A binder at this site had to cover a helix that mixes small alanines with bulky aromatic and charged side chains, a loop rich in arginine and lysine, and a strand with backbone groups available for hydrogen bonding. The target was N-(5'-phosphoribosyl)anthranilate isomerase from Roseobacteraceae, possibly a single domain of it, and the binder was a nanobody. All structures were computed, and every statement about binding is a prediction from a modeled interface rather than a measurement.

Target sequence: MEHKTDFHEARSRGHAWQARFFAAMASRRCKVLRCAKQDAERELGYEALHAAVKARRFHLVECGDQYVIICDSNQVRVHH

Starting nanobody: QVQLQESGGGSVQAGGSLKLSCAASGRISSDISMGWFRQAPGQDREFVATIFSVGITYYADSVKGRFTISRDNAKNTGYLQMNSLKPEDTAVYYCAAEELYYADLNGPPDYWGQGTQVTVSS

Here is the predicted structure of the unmutated complex.
Amino acid sequence: MEHKTDFHEARSRGHAWQARFFAAMASRRCKVLRCAKQDAERELGYEALHAAVKARRFHLVECGDQYVIICDSNQVRVHH
Amino acid sequence: QVQLQESGGGSVQAGGSLKLSCAASGRISSDISMGWFRQAPGQDREFVATIFSVGITYYADSVKGRFTISRDNAKNTGYLQMNSLKPEDTAVYYCAAEELYYADLNGPPDYWGQGTQVTVSS
């Protein structure tokens, strides 16, 4: 039996969530990070999240119940 | 695609030590995180520790000071040194990894090993 299929629910709280968040933001190859607003606010807090994104000169975007971070300091243009 | 294989599990008396290994193979990008989770019978899977390629580490409070995570990038292998083991550390330990190109924190890590049993007797 594959362990992958048995572990859809992981206890990603505190250190686990923050470790994944900061690992992605530190990665030279990360292009986009996506997370639920509720998770980010519970595990890090909006102020700390915003400060971390701003310090890297990345872009923080809200879409529905998600935060989306564009891991690039270049200008963002929105096309409709 | 990445395959993970744990080794080093076993039985030990309280106060003892074990060192777990997680060998990664397949298409390995240079920028993956490697971590350990554990699950005791009847309990939810619990985060233990993680390390990413530049050597930064995180630990769960319950293991801090007793466990040390490390990695050897040349061998694509992660390690968990477990010291001062207690009966409550008894669990199946899983290695996990995540490629960081597109990070989606709504779900679990991308890759998992099959698990290795650690049993700590009093």

Numbering runs sequentially along each chain and follows no antibody scheme. In the starting model, the nanobody's CDR3 paired with the target strand, CDR2 and the framework rested on the helix, and CDR1 reached the loop. Every mutation was made in the nanobody, on the working design, meaning the best one up to that point.

## Design 1: position 103

Valine was put in place of Ala103 in CDR3. The alanine had formed backbone hydrogen bonds with target Val32 and Arg34 and packed against Leu33. The predicted effect on binding was strongly favorable, and this became the working design. Valine kept those contacts and also reached target Ala24. Its branched side chain suits a strand and probably filled nonpolar space between the target's strand and helix.

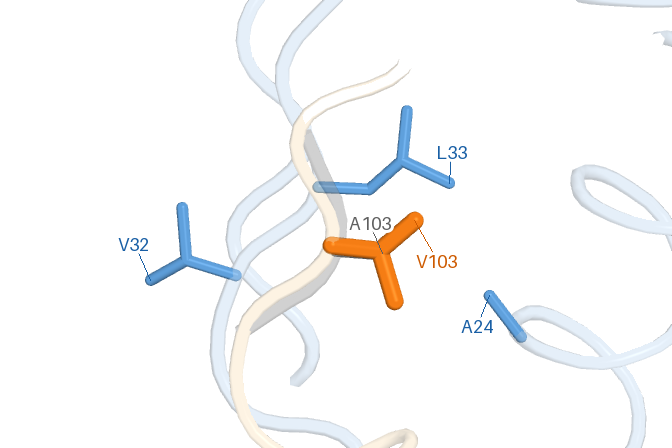
Valine in place of Ala103 near target Ala24, Val32 and Leu33, with the old side chain gray, the new one orange and target residues blue. These views use one predicted model apiece and draw its polar contacts as dashes; only those that persist from model to model count as bonds in the text.

## Design 2: positions 33 and 103

Threonine replaced Ser33 in CDR1, which had no steady target contact, and alanine replaced Val103, which packed on target Ala24 and Leu33. Carrying both, the binder was predicted to be severely impaired and was set aside. No reliable pose emerged. Losing the valine probably mattered, but the starting nanobody had docked with alanine there, so threonine may have contributed.

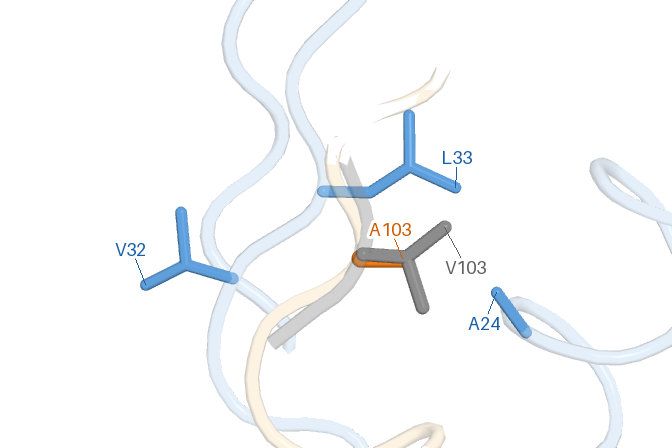
Alanine in place of Val103, with target Ala24, Val32 and Leu33.

## Design 3: position 100

Serine took the place of Leu100, a CDR3 residue lying against target Ala23 and Ser27. The mutation was expected to lower affinity and was not kept. Serine only grazed target Ser27 and Arg29 through Lys31, and binder Phe52 lost contact with target Ala26. A small polar side chain apparently could not cover the end of the helix as leucine had.

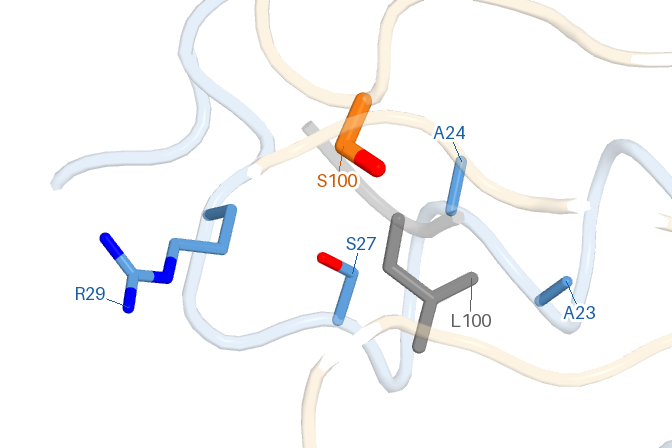
Serine in place of Leu100, with target Ala23, Ala24, Ser27 and Arg29.

## Design 4: positions 104 and 106

This CDR3 variant had glutamate in place of Asp104 and aspartate in place of Asn106. Asp104 had formed a salt bridge with target Arg34 and a backbone hydrogen bond to Arg20, while Asn106 bonded to target Gln66 and the Ala36 backbone. Modeled affinity sank far below that of the working design. These interactions all survived, but Asp106 brought a negative charge close to target Asp39. Repulsion was a plausible cause, although the longer Glu104 could not be excluded.

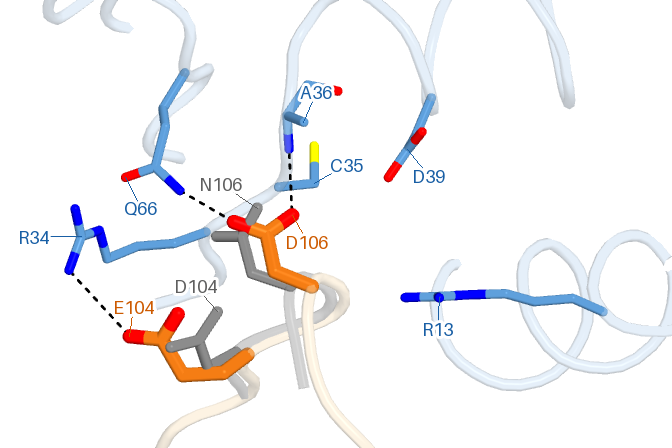
Glutamate in place of Asp104 and aspartate in place of Asn106, with target residues including Arg34, Ala36, Asp39 and Gln66.

## Design 5: positions 50 and 58

In CDR2, phenylalanine replaced Thr50, which brushed target Ala19, and methionine replaced Tyr58, which packed against that alanine. The computed effect on binding was unfavorable, and the pair was dropped. Phe50 met target Arg20, and Met58 touched Ala19 and Phe22. The added contacts did not explain the decline.

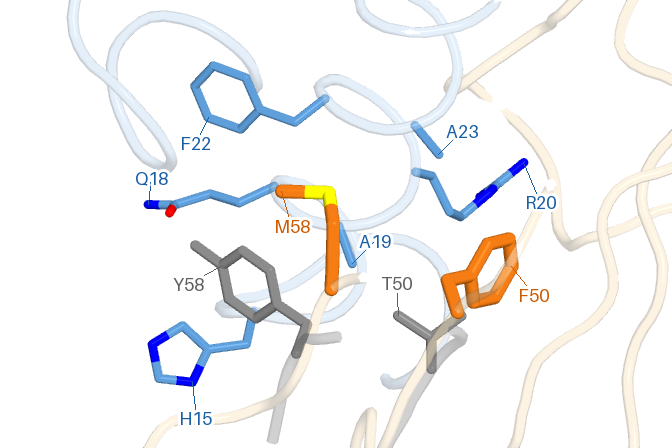
Phenylalanine in place of Thr50 and methionine in place of Tyr58, with target helix residues including Ala19, Arg20 and Phe22.

## Design 6: positions 104 and 107

Tyrosine was put in place of Asp104, the partner of target Arg34, and glutamate in place of Gly107. Both original residues had made backbone hydrogen bonds to target Arg20. With these mutations, the binder was predicted to bind less well than the working design. Glu107 kept its bond, but Tyr104 merely packed on Arg34, and binder Asn106 lost its bond to target Gln66. The missing polar interactions probably accounted for the loss, which could not be assigned to either mutation alone.

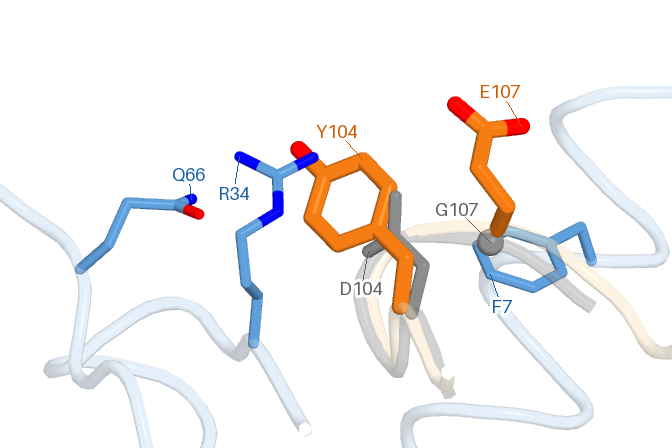
Tyrosine in place of Asp104 and glutamate in place of Gly107, with target Phe7, Arg34 and Gln66.

## Design 7: positions 98 and 103

Aspartate replaced Glu98, a CDR3 residue salt-bridged to target Arg20, and alanine again replaced Val103 beside target Ala24 and Leu33. The combination was expected to lower affinity sharply and was discarded. The salt bridge persisted, but Ala103 fell short of Ala24, and binder Leu105 lost contact with target Cys35. Given design 1, removal of the valine was the likelier cause.

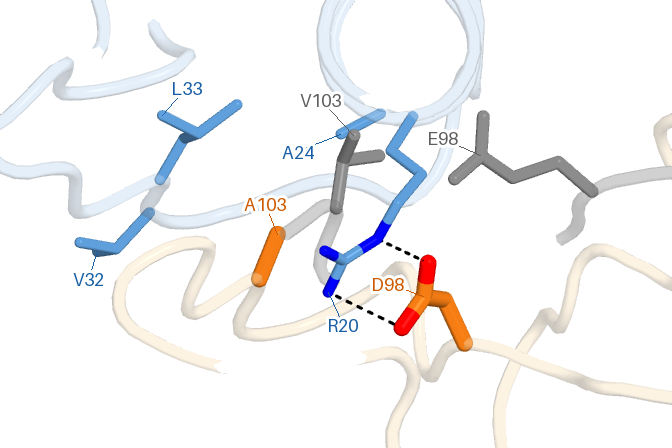
Aspartate in place of Glu98 and alanine in place of Val103, with target Arg20, Ala24, Val32 and Leu33.

## Design 8: positions 31 and 105

Phenylalanine replaced Asp31 in CDR1, which bonded to target Ser27 and lay against Arg29. Aspartate replaced Leu105 in CDR3, which sat among target Trp17, Arg20, Phe21, Leu33 and Cys35 and paired with the Arg34 backbone. The variant's predicted affinity fell far below that of the working design, and the binder could not be placed with confidence. Burying a carboxylate in that largely nonpolar pocket would be costly, though the CDR1 mutation may also have done harm.

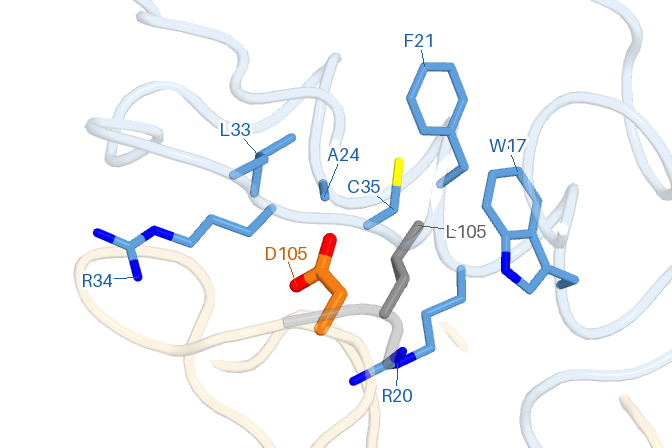
Aspartate in place of Leu105, with target residues including Trp17, Phe21, Leu33 and Cys35.

## Design 9: positions 28 and 101

Threonine was put in place of Ile28, a CDR1 residue without steady target contact, and glutamate in place of Tyr101 in CDR3. The tyrosine had packed on target Arg29 and Lys31 and paired with the backbone of Lys31 and Val32. The predicted effect was favorable, and both mutations entered the working design. Glu101 kept the backbone pairing and the packing on Lys31, while Thr28 stayed clear of the target. An acid probably suited this positively charged stretch, but its contribution was not isolated.

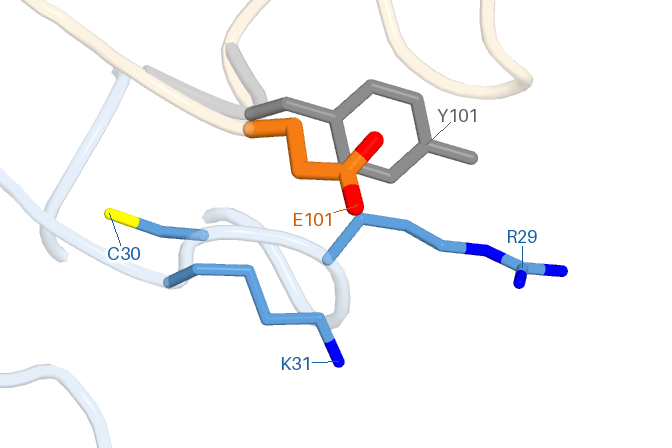
Glutamate in place of Tyr101, with target Arg29, Cys30 and Lys31.

## Design 10: positions 56 and 98

Glycine replaced Ile56 in CDR2, which had no lasting target contact, and aspartate replaced Glu98, the partner of target Arg20. Carrying both, the binder was improved in modeled binding and became the working design. Asp98 retained the salt bridge, binder Pro108 took over from Asp104 in making a backbone hydrogen bond to Arg20, and binder Val54 gained contact with target Ala26. The shorter acid may have resettled CDR3, or glycine may have relaxed CDR2.

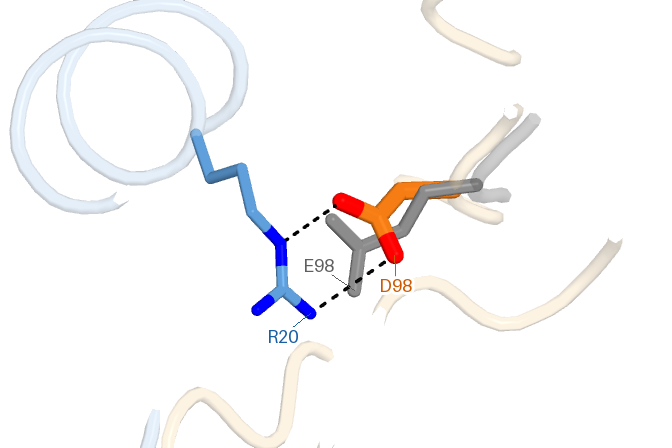
Aspartate in place of Glu98, with target Arg20.

## Design 11: position 100

Serine in place of Leu100 was tested on the updated working design, where leucine still covered target Ala23 and Ser27. It was expected to reduce affinity and was rejected. Ser100 formed a backbone hydrogen bond with target Cys30, and binder Glu101 gained a salt bridge with target Arg29. These polar gains apparently did not repay the lost nonpolar packing.

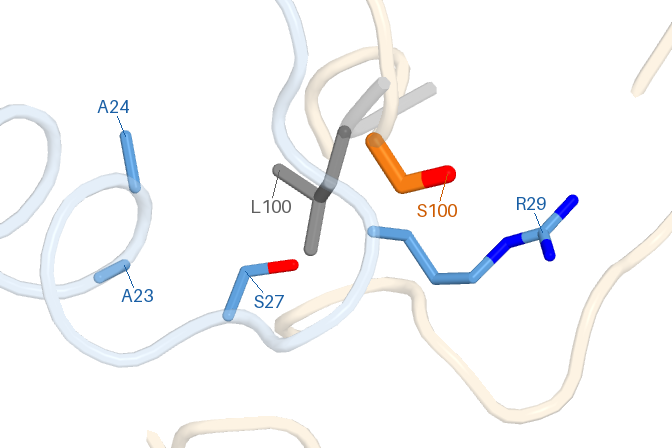
Serine in place of Leu100, with target Ala23, Ala24, Ser27 and Arg29.

## Design 12: positions 32 and 100

Tyrosine replaced Ile32 in CDR1, which made no steady target contact, and serine replaced Leu100 over target Ala23 and Ser27. Computed affinity dropped far below that of the working design. Ser100 bonded to Ser27, Tyr32 remained off the target, and binder Val54 lost target Ala26. Binder Arg45 and Trp112 now met target Phe7, suggesting a shifted pose. Loss of the leucine probably explained part of the decline.

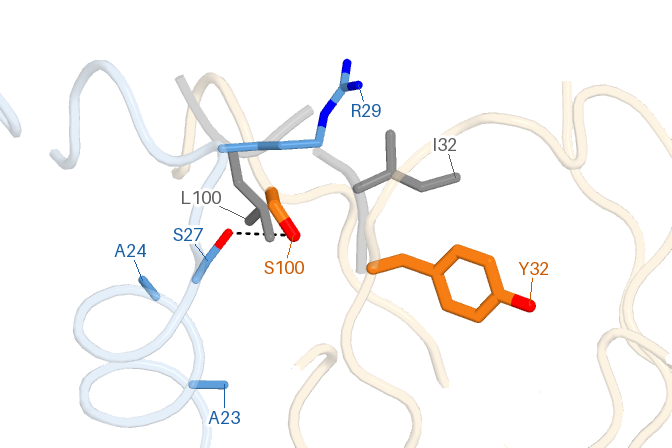
Tyrosine in place of Ile32 and serine in place of Leu100, with target Ala23, Ala24, Ser27 and Arg29.

## Design 13: position 106

Glutamine was put in place of Asn106, which touched target Cys35 and bonded to Gln66 and the Ala36 backbone. The predicted effect on binding was negligible, and asparagine was retained. Glutamine kept the Cys35 and Gln66 interactions and exchanged the Ala36 bond for packing. The position seemed to accept a neutral amide of either length.

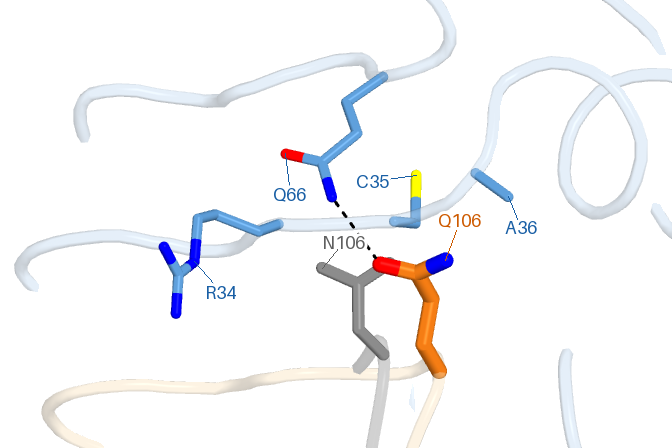
Glutamine in place of Asn106, with target Arg34, Cys35, Ala36 and Gln66.

## Design 14: positions 29 and 99

Phenylalanine replaced Ser29 in CDR1, and aspartate replaced Glu99 in CDR3. Neither original residue touched the target consistently. With this pair, the binder was impaired in predicted binding, so the working design stood. The new residues also stayed off the target, while binder Tyr102 lost its packing on target Val32 and binder Thr50 gained contact with target Ala19. An indirect effect on loop shape was possible, but the contacts gave no clear explanation.

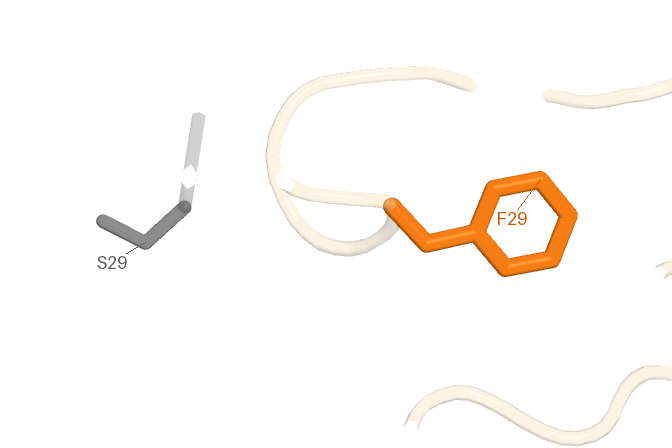
Phenylalanine in place of Ser29, with the old binder laid onto the new pose and no target residue close enough to draw.

## Design 15: position 32

Tyrosine alone was put in place of Ile32, which lay clear of the target. The mutation was expected to leave affinity about the same and was not adopted. Tyrosine made no steady contact either. This pointed to Ser100 as the main liability in design 12, although the two mutations had fared worse together than serine alone.

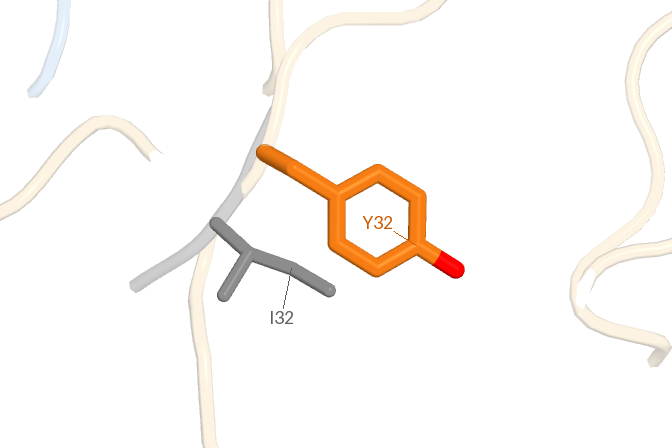
Tyrosine in place of Ile32, with no target residue close enough to draw.

## Design 16: positions 28 and 100

Isoleucine was restored in place of the noncontacting Thr28, and serine replaced Leu100 against target Ala23 and Ser27. The variant's modeled affinity slipped below that of the working design. Ile28 stayed off the target, and Ser100 paired with the backbone of target Cys30. Binder Ser29 and Asp31 gained hydrogen bonds to the target loop, while binder Val54 lost target Ala26. The result resembled that of serine alone, again suggesting that hydrogen bonds could not replace the leucine's packing.

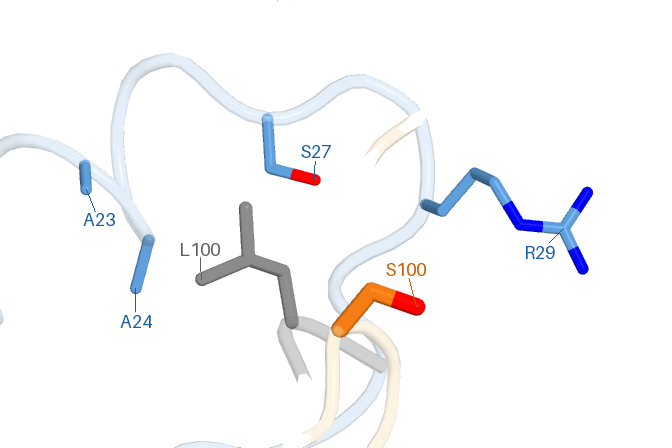
Serine in place of Leu100, with target Ala23, Ala24, Ser27 and Arg29.

## What the predictions favor

Design 10 was the best overall and was predicted to bind far better than the starting nanobody, with a confidently modeled interface. It carried the new residues Thr28, Gly56, Asp98, Glu101 and Val103.

Final nanobody: QVQLQESGGGSVQAGGSLKLSCAASGRTSSDISMGWFRQAPGQDREFVATIFSVGGTYYADSVKGRFTISRDNAKNTGYLQMNSLKPEDTAVYYCAADELEYVDLNGPPDYWGQGTQVTVSS

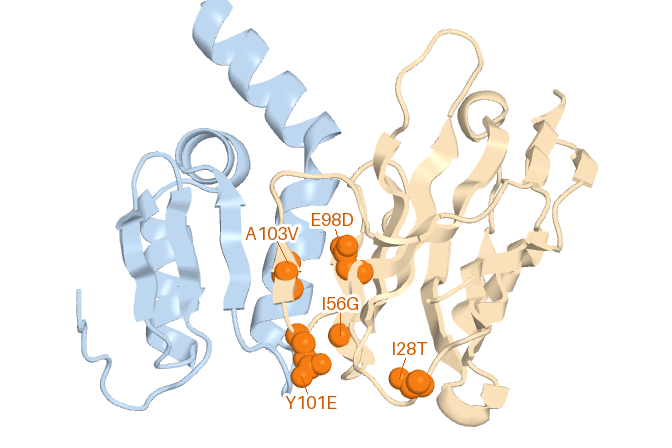
The final complex, with the target pale blue, the binder pale orange and side chains that differ from the start as orange spheres.

The predictions favored a CDR3 that paired backbone to backbone with target Lys31, Val32 and Arg34 and laid nonpolar side chains against the helix. Single mutations gave the firmest support to binder Val103, against target Ala24 and Leu33, and Leu100, over target Ala23 and Ser27. Binder Leu105 filled the pocket lined by target Trp17 and Phe21, while the binder's aromatic Phe47, Phe52 and Tyr58 covered more of the helix.

Around this core, the final model placed the binder's Asp98, Glu101 and Asp104 in salt bridges with target Arg20, Lys31 and Arg34, respectively. A neutral amide at binder position 106 suited target Gln66. The predictions argued against shrinking binder positions 100 or 103, even in exchange for new hydrogen bonds. On the weaker evidence of paired mutations, they also argued against giving up the acid at 104, burying a charge at 105, or placing an acid at 106 beside target Asp39.